Antibody Fv variants against a bacterial acylphosphatase

Target, a bacterial acylphosphatase: MQVRAQIHGRVQGVFFRAWTQETAQRLGLKGWVRNCQDGSVELLAQGSKEVLEEFLQHCRQGPPAAQVSGVETEWVETGVDYVNFSVRY

Starting Fv, numbered sequentially along each chain: VH: QITLKESGPTLVKPTQTLTLTCTFSGFSLSTIGVSVSWIRQPPGKALEWLALITYISFKSNNPSLKSRLTVTKDTSKNQVVLTMTNMDPVDTATYYCARSARLGLSDYWGQGTLVTVSS VL: DIQMTQSPSSLSTSVGDRVTITCRASQGIEDYLAWYQQKPGKAPKLLIYEADTLQSGVASRFSGSGSGTDFTFTISSLQPEDVATYFCQQLYILSSTFGQGTKLEIK

Predicted structure:
């Protein structure tokens, strides 16, 4: 399964992307995370639904310096299989 | 059949460190999505979540208790250990450990152990 | 931090009555809400998760509804064995929190 998430709040400049990559790697998830021009963080993650829901719970909390105000998700069909979890710029 | 049991001291003096052990059976803390949580309840009061540790050793502590809490696991012994420093009479409560299939969703609970903090 | 407020704090009613308990979150939590029953002297028991899904082995007289910030727990016909304190719990973030509880008694 695959989920796309848009993360809103004070989420840039607080190590969110590096924290997301580390968290996804420990959970065995593949995909990517990036900063968006509107100040949000966007990610795409691939894995089992159970592990993806666990990952989203982490993201709604975020790293200590972040203040997450909302997370929007879209569950999508898998197209391309990713081989790692990367930070995109 | 899933069971959990809390063990440790029932009486602690103020400022001392509390160490509680959760011993469980009927499940593995290596199973994807599984975690063990610690929850406490002062007499006649609400439940308060304390901490959890996951199958991949992610840890989360209640931020109101911050550095007072340490949670560890020993997968070979089917045990999870909670350590709570600088105990105070307001920390008198029944302490539970519980299994979670989703982080913090506690579907199996231990019987609880009452810990009294007094001089 | 997400605060959970239950209402009422206590309730006394008759066998066979419909019981309604509410839980309000201080921010939107989607459907990440659970309900627990705690009988006197016992550990809590999970009744409902994902706001409206009954845990396996839970009687069908128990139900839950709601999403976002407002949630309702219902017992369709109160039984003597339902004397307990009921708690909601948010599971939206890792720092999960419980409501203060609702004590249910039979008059």
């Amino acid at each position: 399964m695959q989920v796309r998430a848009q993360i809103h709040g004070r989420v840039q400049g607080v190590f969110f992307r590096a924290w997301t990559q580390e968290t996804a790697q420990r959970l065995g998830l593949k995909g990517w995370v990036r900063n968006c021009q509107d100040g949000s963080v966007e990610l795409l993650a691939q894995g089992s639904k159970e592990v993806l829901e666990e990952f989203l719970q982490h993201c709604r909390q975020g790293p200590p310096a972040a203040q997450v105000s909302g997370v929007e998700t879209e569950w999508v069909e898998t197209g391309v299989d990713y081989v790692n979890f990367s930070v995109r710029y | 059949q899933i069971t959990l049991k809390e063990s440790g001291p029932t009486l602690v003096k103020p400022t001392q460190t509390l160490t509680l052990t959760c011993t469980f059976s009927g499940f593995s803390l290596s199973t994807i999505g599984v975690s063990v949580s610690w929850i406490r309840q002062p007499p006649g009061k609400a439940l308060e979540w304390l901490a959890l540790i996951t199958y991949i050793s992610f840890k989360s502590n209640n931020p109101s208790l911050k550095s007072r809490l340490t949670v560890t696991k020993d997968t070979s012994k089917n045990q999870v250990v909670l350590t709570m420093t600088n105990m105070d009479p307001v920390d008198t409560a029944t302490y539970y450990c519980a299994r979670s299939a989703r982080l913090g969703l506690s579907d199996y609970w231990g019987q609880g152990t009452l810990v009294t903090v007094s001089s | 931090d997400i605060q959970m407020t239950q209402s009422p704090s206590s309730l006394s009613t008759s066998v066979g009555d419909r019981v309604t308990i509410t839980c309000r979150a201080s921010q939107g939590i989607e459907d990440y809400l659970a309900w627990y029953q705690q009988k006197p002297g016992k550990a809590p028991k999970l009744l409902i998760y994902e706001a409206d899904t009954l845990q396996s082995g839970v009687a069908s007289r128990f139900s839950g509804s709601g999403s976002g910030t407002d949630f309702t727990f219902t017992i369709s016909s109160l039984q003597p064995e339902d004397v307990a304190t009921y708690f909601c719990q948010q599971l939206y973030i890792l720092s999960s929190t419980f409501g203060q509880g609702t004590k249910l008694e039979i008059k």

All structures and outcomes here are computed predictions, and none has been tested in the lab.

The first design makes two heavy-chain swaps, Val34Ile and Leu103Arg, and is about as likely to bind as the starting Fv, by the model. Neither side chain at position 34 keeps a contact with the target. Leu103, in CDR-H3, lies against target Glu54, Gln57 and His58 and has a backbone hydrogen bond to Gln57. Arginine keeps most of this but exchanges His58 for a salt bridge with target Glu53, so the gain and loss may cancel. The starting Fv remains the template, the best design so far and the one on which swaps are made.

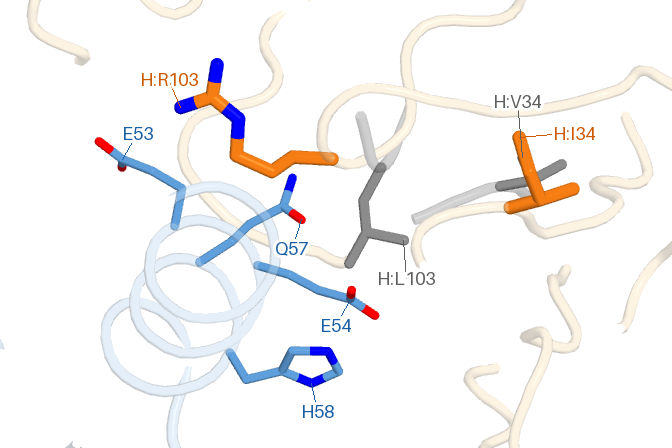
Heavy-chain Leu103Arg and Val34Ile, with old side chains in gray, new ones in orange, and target Glu53, Glu54, Gln57 and His58 in blue. These views use one predicted model apiece and draw its polar contacts as dashes; the description keeps to bonds found in a majority of the models.

Heavy-chain Leu103Asn together with light-chain Ile93Leu is predicted to diminish binding greatly. In the template, light-chain Ile93 rests on target Arg60 and Gln61, further along the helix that heavy-chain Leu103 touches. The model cannot place this variant reliably, so its contacts are unknown. Asparagine offers less nonpolar surface than leucine, and leucine branches differently from isoleucine, so either swap could be responsible.

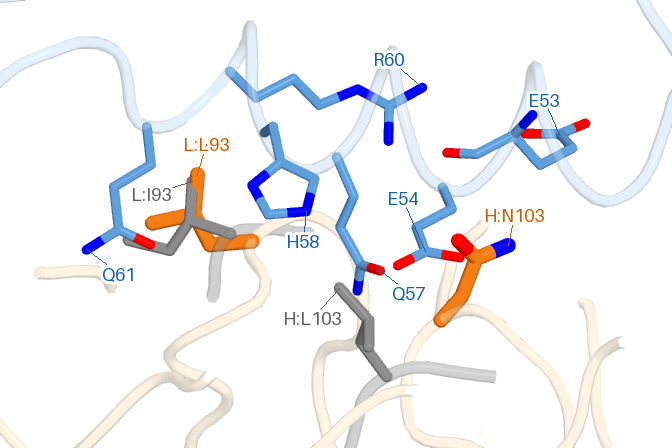
Heavy-chain Leu103Asn and light-chain Ile93Leu, with target Glu54, Gln57, His58, Arg60 and Gln61.

Light-chain Leu94Lys, made alone, is computed to be strongly unfavorable. Leu94 in CDR-L3 sits against target Gln57 and His58 and has a backbone hydrogen bond to Gln61. The lysine variant has no dependable position on the target. A long, charged side chain is plausibly hard to fit this close to the helix, where it would have to shed water with no acidic partner among leucine's contacts.

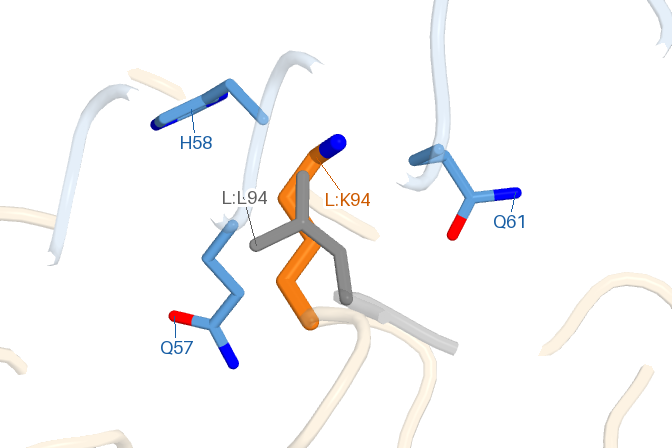
Light-chain Leu94Lys laid onto the template's pose, with target Gln57, His58 and Gln61.

Pairing heavy-chain Phe58Ile with light-chain Leu94Thr is predicted to boost binding. Phe58 in CDR-H2 spans target Thr23, Arg26, Leu27 and His58, while the smaller isoleucine keeps only Arg26 and His58 in this design. Light-chain Thr94 still lies against target Gln57 and His58, and its hydrogen bond to Gln61 now comes from the side chain. A compact residue with a hydroxyl may suit this polar patch, although the effects of the two swaps cannot be separated. Both are carried into the new template.

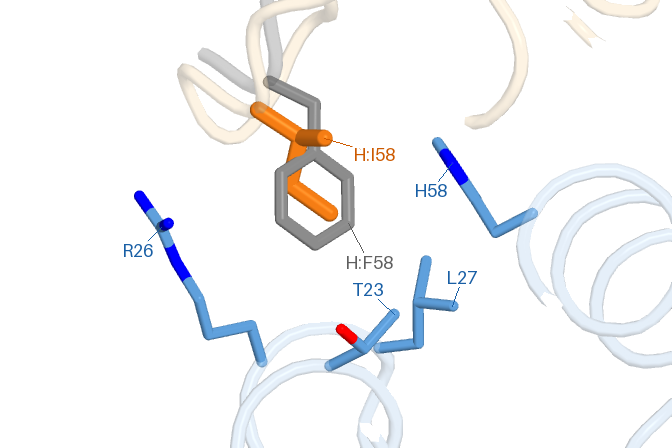
Heavy-chain Phe58Ile, with target Thr23, Arg26, Leu27 and His58.

With light-chain Tyr92Ser, the Fv is far less likely to bind, by the model. Tyr92 in CDR-L3 leans on target Arg60 and also makes a backbone hydrogen bond to it. No trustworthy complex emerges for the variant. Serine could in principle keep a backbone bond, which suggests that the missing ring is what matters.

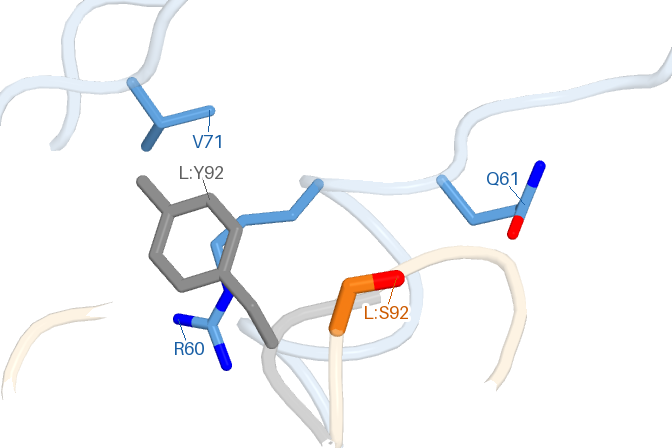
Light-chain Tyr92Ser laid onto the template's pose, with target Arg60, Gln61 and Val71.

At the same position, light-chain Tyr92Gln is computed to be highly unfavorable, and the placement of the Fv is again uncertain. Glutamine reaches further than serine and can form hydrogen bonds, but it lacks the broad aromatic face that tyrosine can offer target Arg60. Length and polarity appear to be poor substitutes.

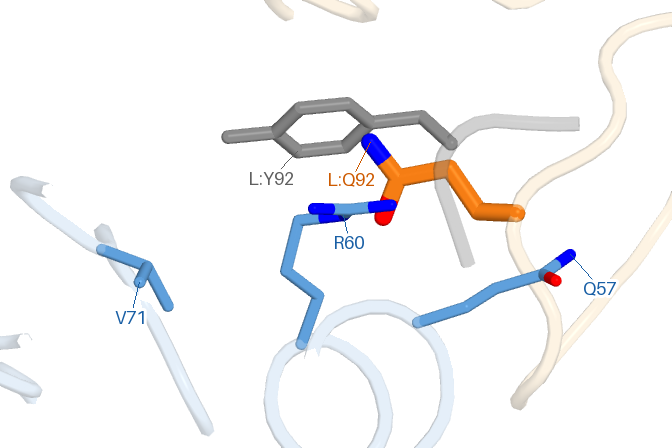
Light-chain Tyr92Gln laid onto the template's pose, with target Gln57, Arg60 and Val71.

Light-chain Tyr32Asp, in CDR-L1, is predicted to diminish binding sharply. Tyr32 hydrogen bonds to target Glu53 and is a second tyrosine against Arg60. Aspartate might seem a natural partner for that arginine, yet the model finds no convincing arrangement. A likely reason is that the swap removes the ring and puts a negative charge near target Glu53.

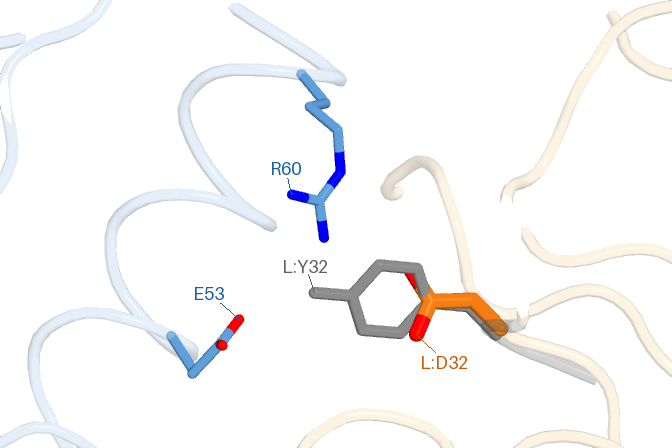
Light-chain Tyr32Asp laid onto the template's pose, with target Glu53 and Arg60.

The design with light-chain Tyr92Ile is less likely to bind than the template, by the model. Isoleucine keeps both the packing and the backbone hydrogen bond with target Arg60, but light-chain Tyr32 loses its contact with that arginine. A salt bridge appears between heavy-chain Arg102 and target Glu53, evidently without making up the difference. The setback is milder than with serine or glutamine, suggesting that nonpolar bulk does part of tyrosine's job. The template keeps Tyr92.

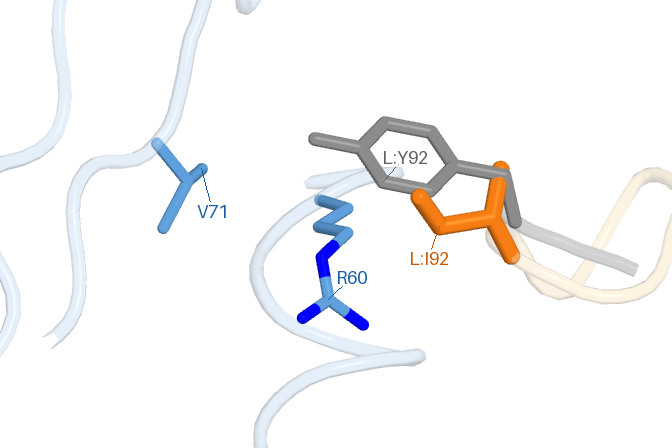
Light-chain Tyr92Ile, with target Arg60 and Val71.

Combining heavy-chain Ser57Gln with light-chain Ile93His is computed to be very unfavorable. In the template, Ser57 only grazes target Arg26, whereas Ile93 is seated against Arg60 and Gln61. The variant cannot be positioned with confidence. A polar ring in place of the well-packed isoleucine is a reasonable suspect, but the longer heavy-chain glutamine may also contribute.

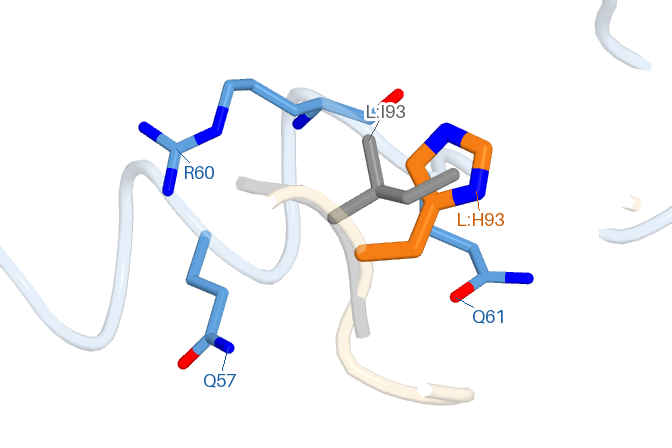
Light-chain Ile93His, with target Gln57, Arg60 and Gln61.

Heavy-chain Ala101Ile, a single swap in CDR-H3, makes the Fv more likely to bind, by the model. Neither alanine nor isoleucine is in steady contact with the target, so the contacts do not explain the gain. The larger, branched side chain might help hold the loop that carries heavy-chain Leu103, but that is conjecture. This design becomes the template.

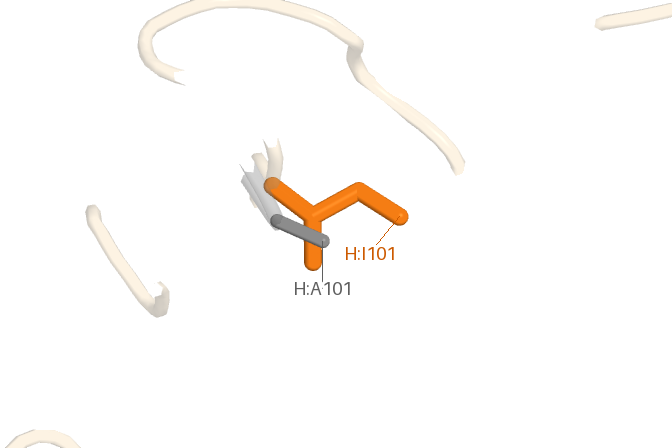
Heavy-chain Ala101Ile, with no target residue near enough to be drawn.

The neighboring heavy-chain swaps Tyr55Trp and Ile56Val, in CDR-H2, are computed to be favorable as a pair. Tyr55 touches target Glu54 and hydrogen bonds to it. Tryptophan keeps a hydrogen bond to Glu54 and packs against target Leu27 instead. Ile56 contacts target Arg26 and Leu27 and has a backbone bond to Arg26, while valine retains only the Arg26 packing. The larger ring thus seems to take over a Leu27 contact from its neighbor while still donating a hydrogen bond, though neither swap is tested alone. Both join the template.

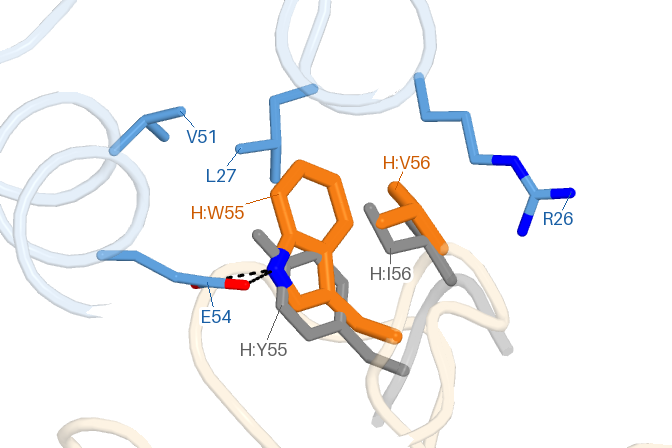
Heavy-chain Tyr55Trp and Ile56Val, with target Arg26, Leu27, Val51 and Glu54.

Light-chain Tyr32Leu plus light-chain Tyr92Asp is predicted to diminish binding severely. Both tyrosines lie against target Arg60 in the template, and without them the model settles on no reliable complex. As in the Tyr32Asp design, an acid near Arg60 does not appear to compensate for lost aromatic packing, although here the leucine may share the blame.

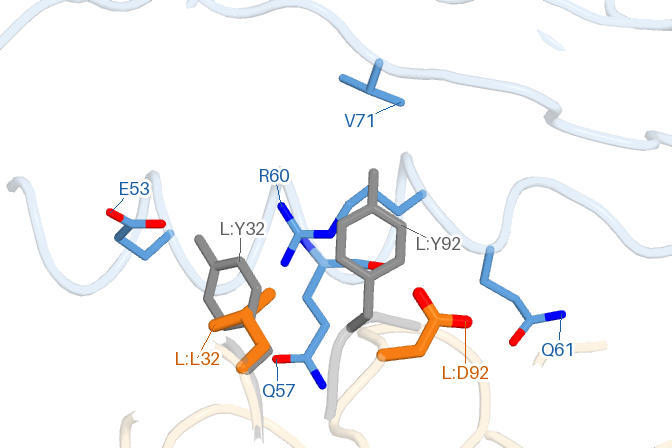
Light-chain Tyr32Leu and Tyr92Asp laid onto the template's pose, with target Glu53, Gln57, Arg60, Gln61 and Val71.

A design carrying heavy-chain Ile58Phe and Leu103Pro is much less likely to bind, by the model. Ile58 touches target Arg26 and Leu27 in the current template, and the restored phenylalanine meets Thr23 and His58 instead. Proline keeps leucine's contacts with target Glu54 and Gln57, including the backbone bond, but loses His58. Elsewhere, light-chain Thr94 loses both its hydrogen bond and its packing with target Gln61. This suggests a shift across the interface, which could stem from the rigid proline, the bulkier phenylalanine or both.

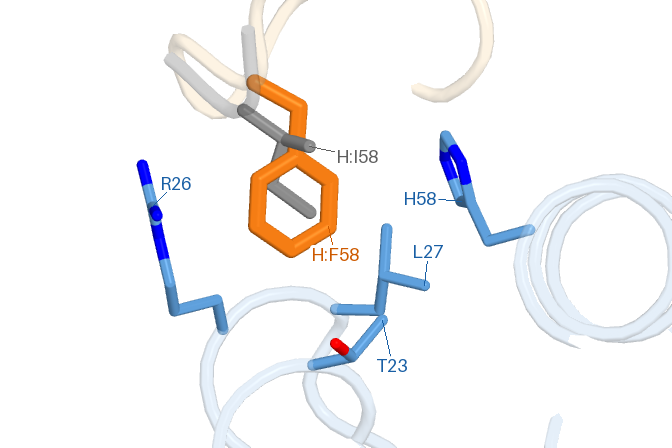
Heavy-chain Ile58Phe, with target Thr23, Arg26, Leu27 and His58.

Heavy-chain Gly33Arg with heavy-chain Leu103Asp is computed to be strongly unfavorable. Gly33 in CDR-H1 only brushes target Glu50 and Glu54, while Leu103 covers Glu54, Gln57 and His58. The variant's pose is too uncertain to give contacts. Aspartate would trade nonpolar packing for a negative charge beside target Glu53 and Glu54, and arginine may not fit where glycine was, despite the acids nearby.

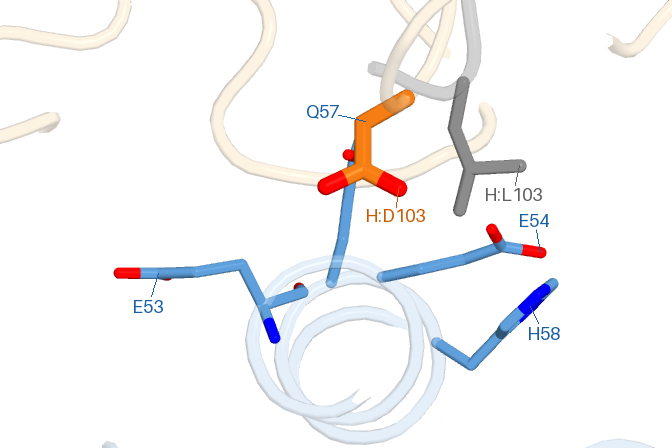
Heavy-chain Leu103Asp laid onto the template's pose, with target Glu53, Glu54, Gln57 and His58.

Together, heavy-chain Ile32Lys and light-chain Ile93Thr are predicted to diminish binding. Ile32 is just within reach of target Glu50 and Val51, and lysine settles against Val51 without forming a salt bridge. Thr93 keeps isoleucine's contacts with target Arg60 and Gln61, and adds a hydrogen bond to Gln61 and a backbone bond to Gln57. However, light-chain Thr94 loses its bond and packing with Gln61. The two threonines may compete for one partner, so a new hydrogen bond need not be a net gain. Neither swap is kept.

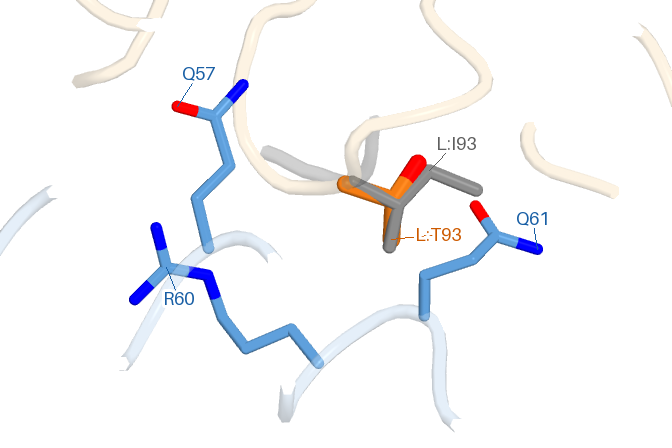
Light-chain Ile93Thr, with target Gln57, Arg60 and Gln61.

The best design overall carries heavy-chain Tyr55Trp, Ile56Val, Phe58Ile and Ala101Ile with light-chain Leu94Thr. By the model, it is far more likely to bind than the starting Fv, and its interface is predicted with confidence.

Its sequence: VH: QITLKESGPTLVKPTQTLTLTCTFSGFSLSTIGVSVSWIRQPPGKALEWLALITWVSIKSNNPSLKSRLTVTKDTSKNQVVLTMTNMDPVDTATYYCARSIRLGLSDYWGQGTLVTVSS VL: DIQMTQSPSSLSTSVGDRVTITCRASQGIEDYLAWYQQKPGKAPKLLIYEADTLQSGVASRFSGSGSGTDFTFTISSLQPEDVATYFCQQLYITSSTFGQGTKLEIK

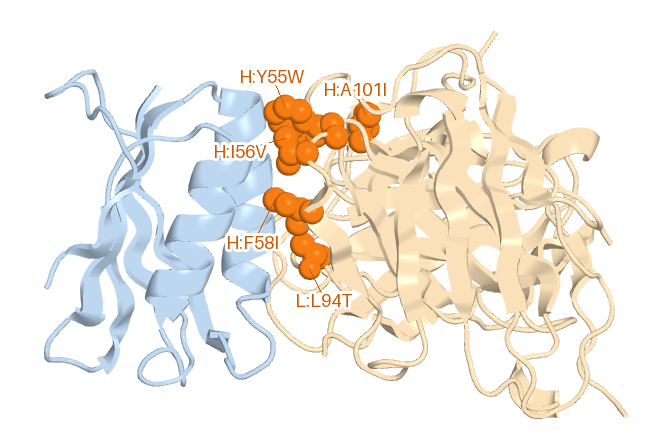
The whole final complex, with the target in pale blue, the Fv in pale orange and the side chains that differ from the start as orange spheres.

The predictions favor a binder that fits closely along the target helix from Glu54 to Gln61, with backbone hydrogen bonds from CDR-H3 and CDR-L3 anchoring it at Gln57, Arg60 and Gln61. Target Arg60 is best served by tyrosines at light-chain 32 and 92. Next to them, the preferred combination is nonpolar light-chain Ile93 and small, polar Thr94, which bonds to target Gln61. Heavy-chain 103 suits a side chain with enough hydrocarbon to lie along target Glu54 and Gln57, such as leucine or, apparently, arginine.

At target Arg26 and Leu27, the predictions favor heavy-chain Trp55, which also bonds to Glu54, alongside compact nonpolar residues at heavy-chain 56 and 58. These preferences, like that for light-chain Thr94, rest on paired swaps. Isoleucine at heavy-chain 101 is favored on its own, despite having no steady target contact.

The predictions argue against removing either light-chain tyrosine ring, placing lysine at light-chain 94, or disturbing the contact between that position and target Gln61. With less certainty, since other swaps accompany them, they also disfavor asparagine, aspartate or proline at heavy-chain 103 and leucine, histidine or threonine at light-chain 93. No design that introduces a charge improves on its template, even where the target has an opposite charge nearby.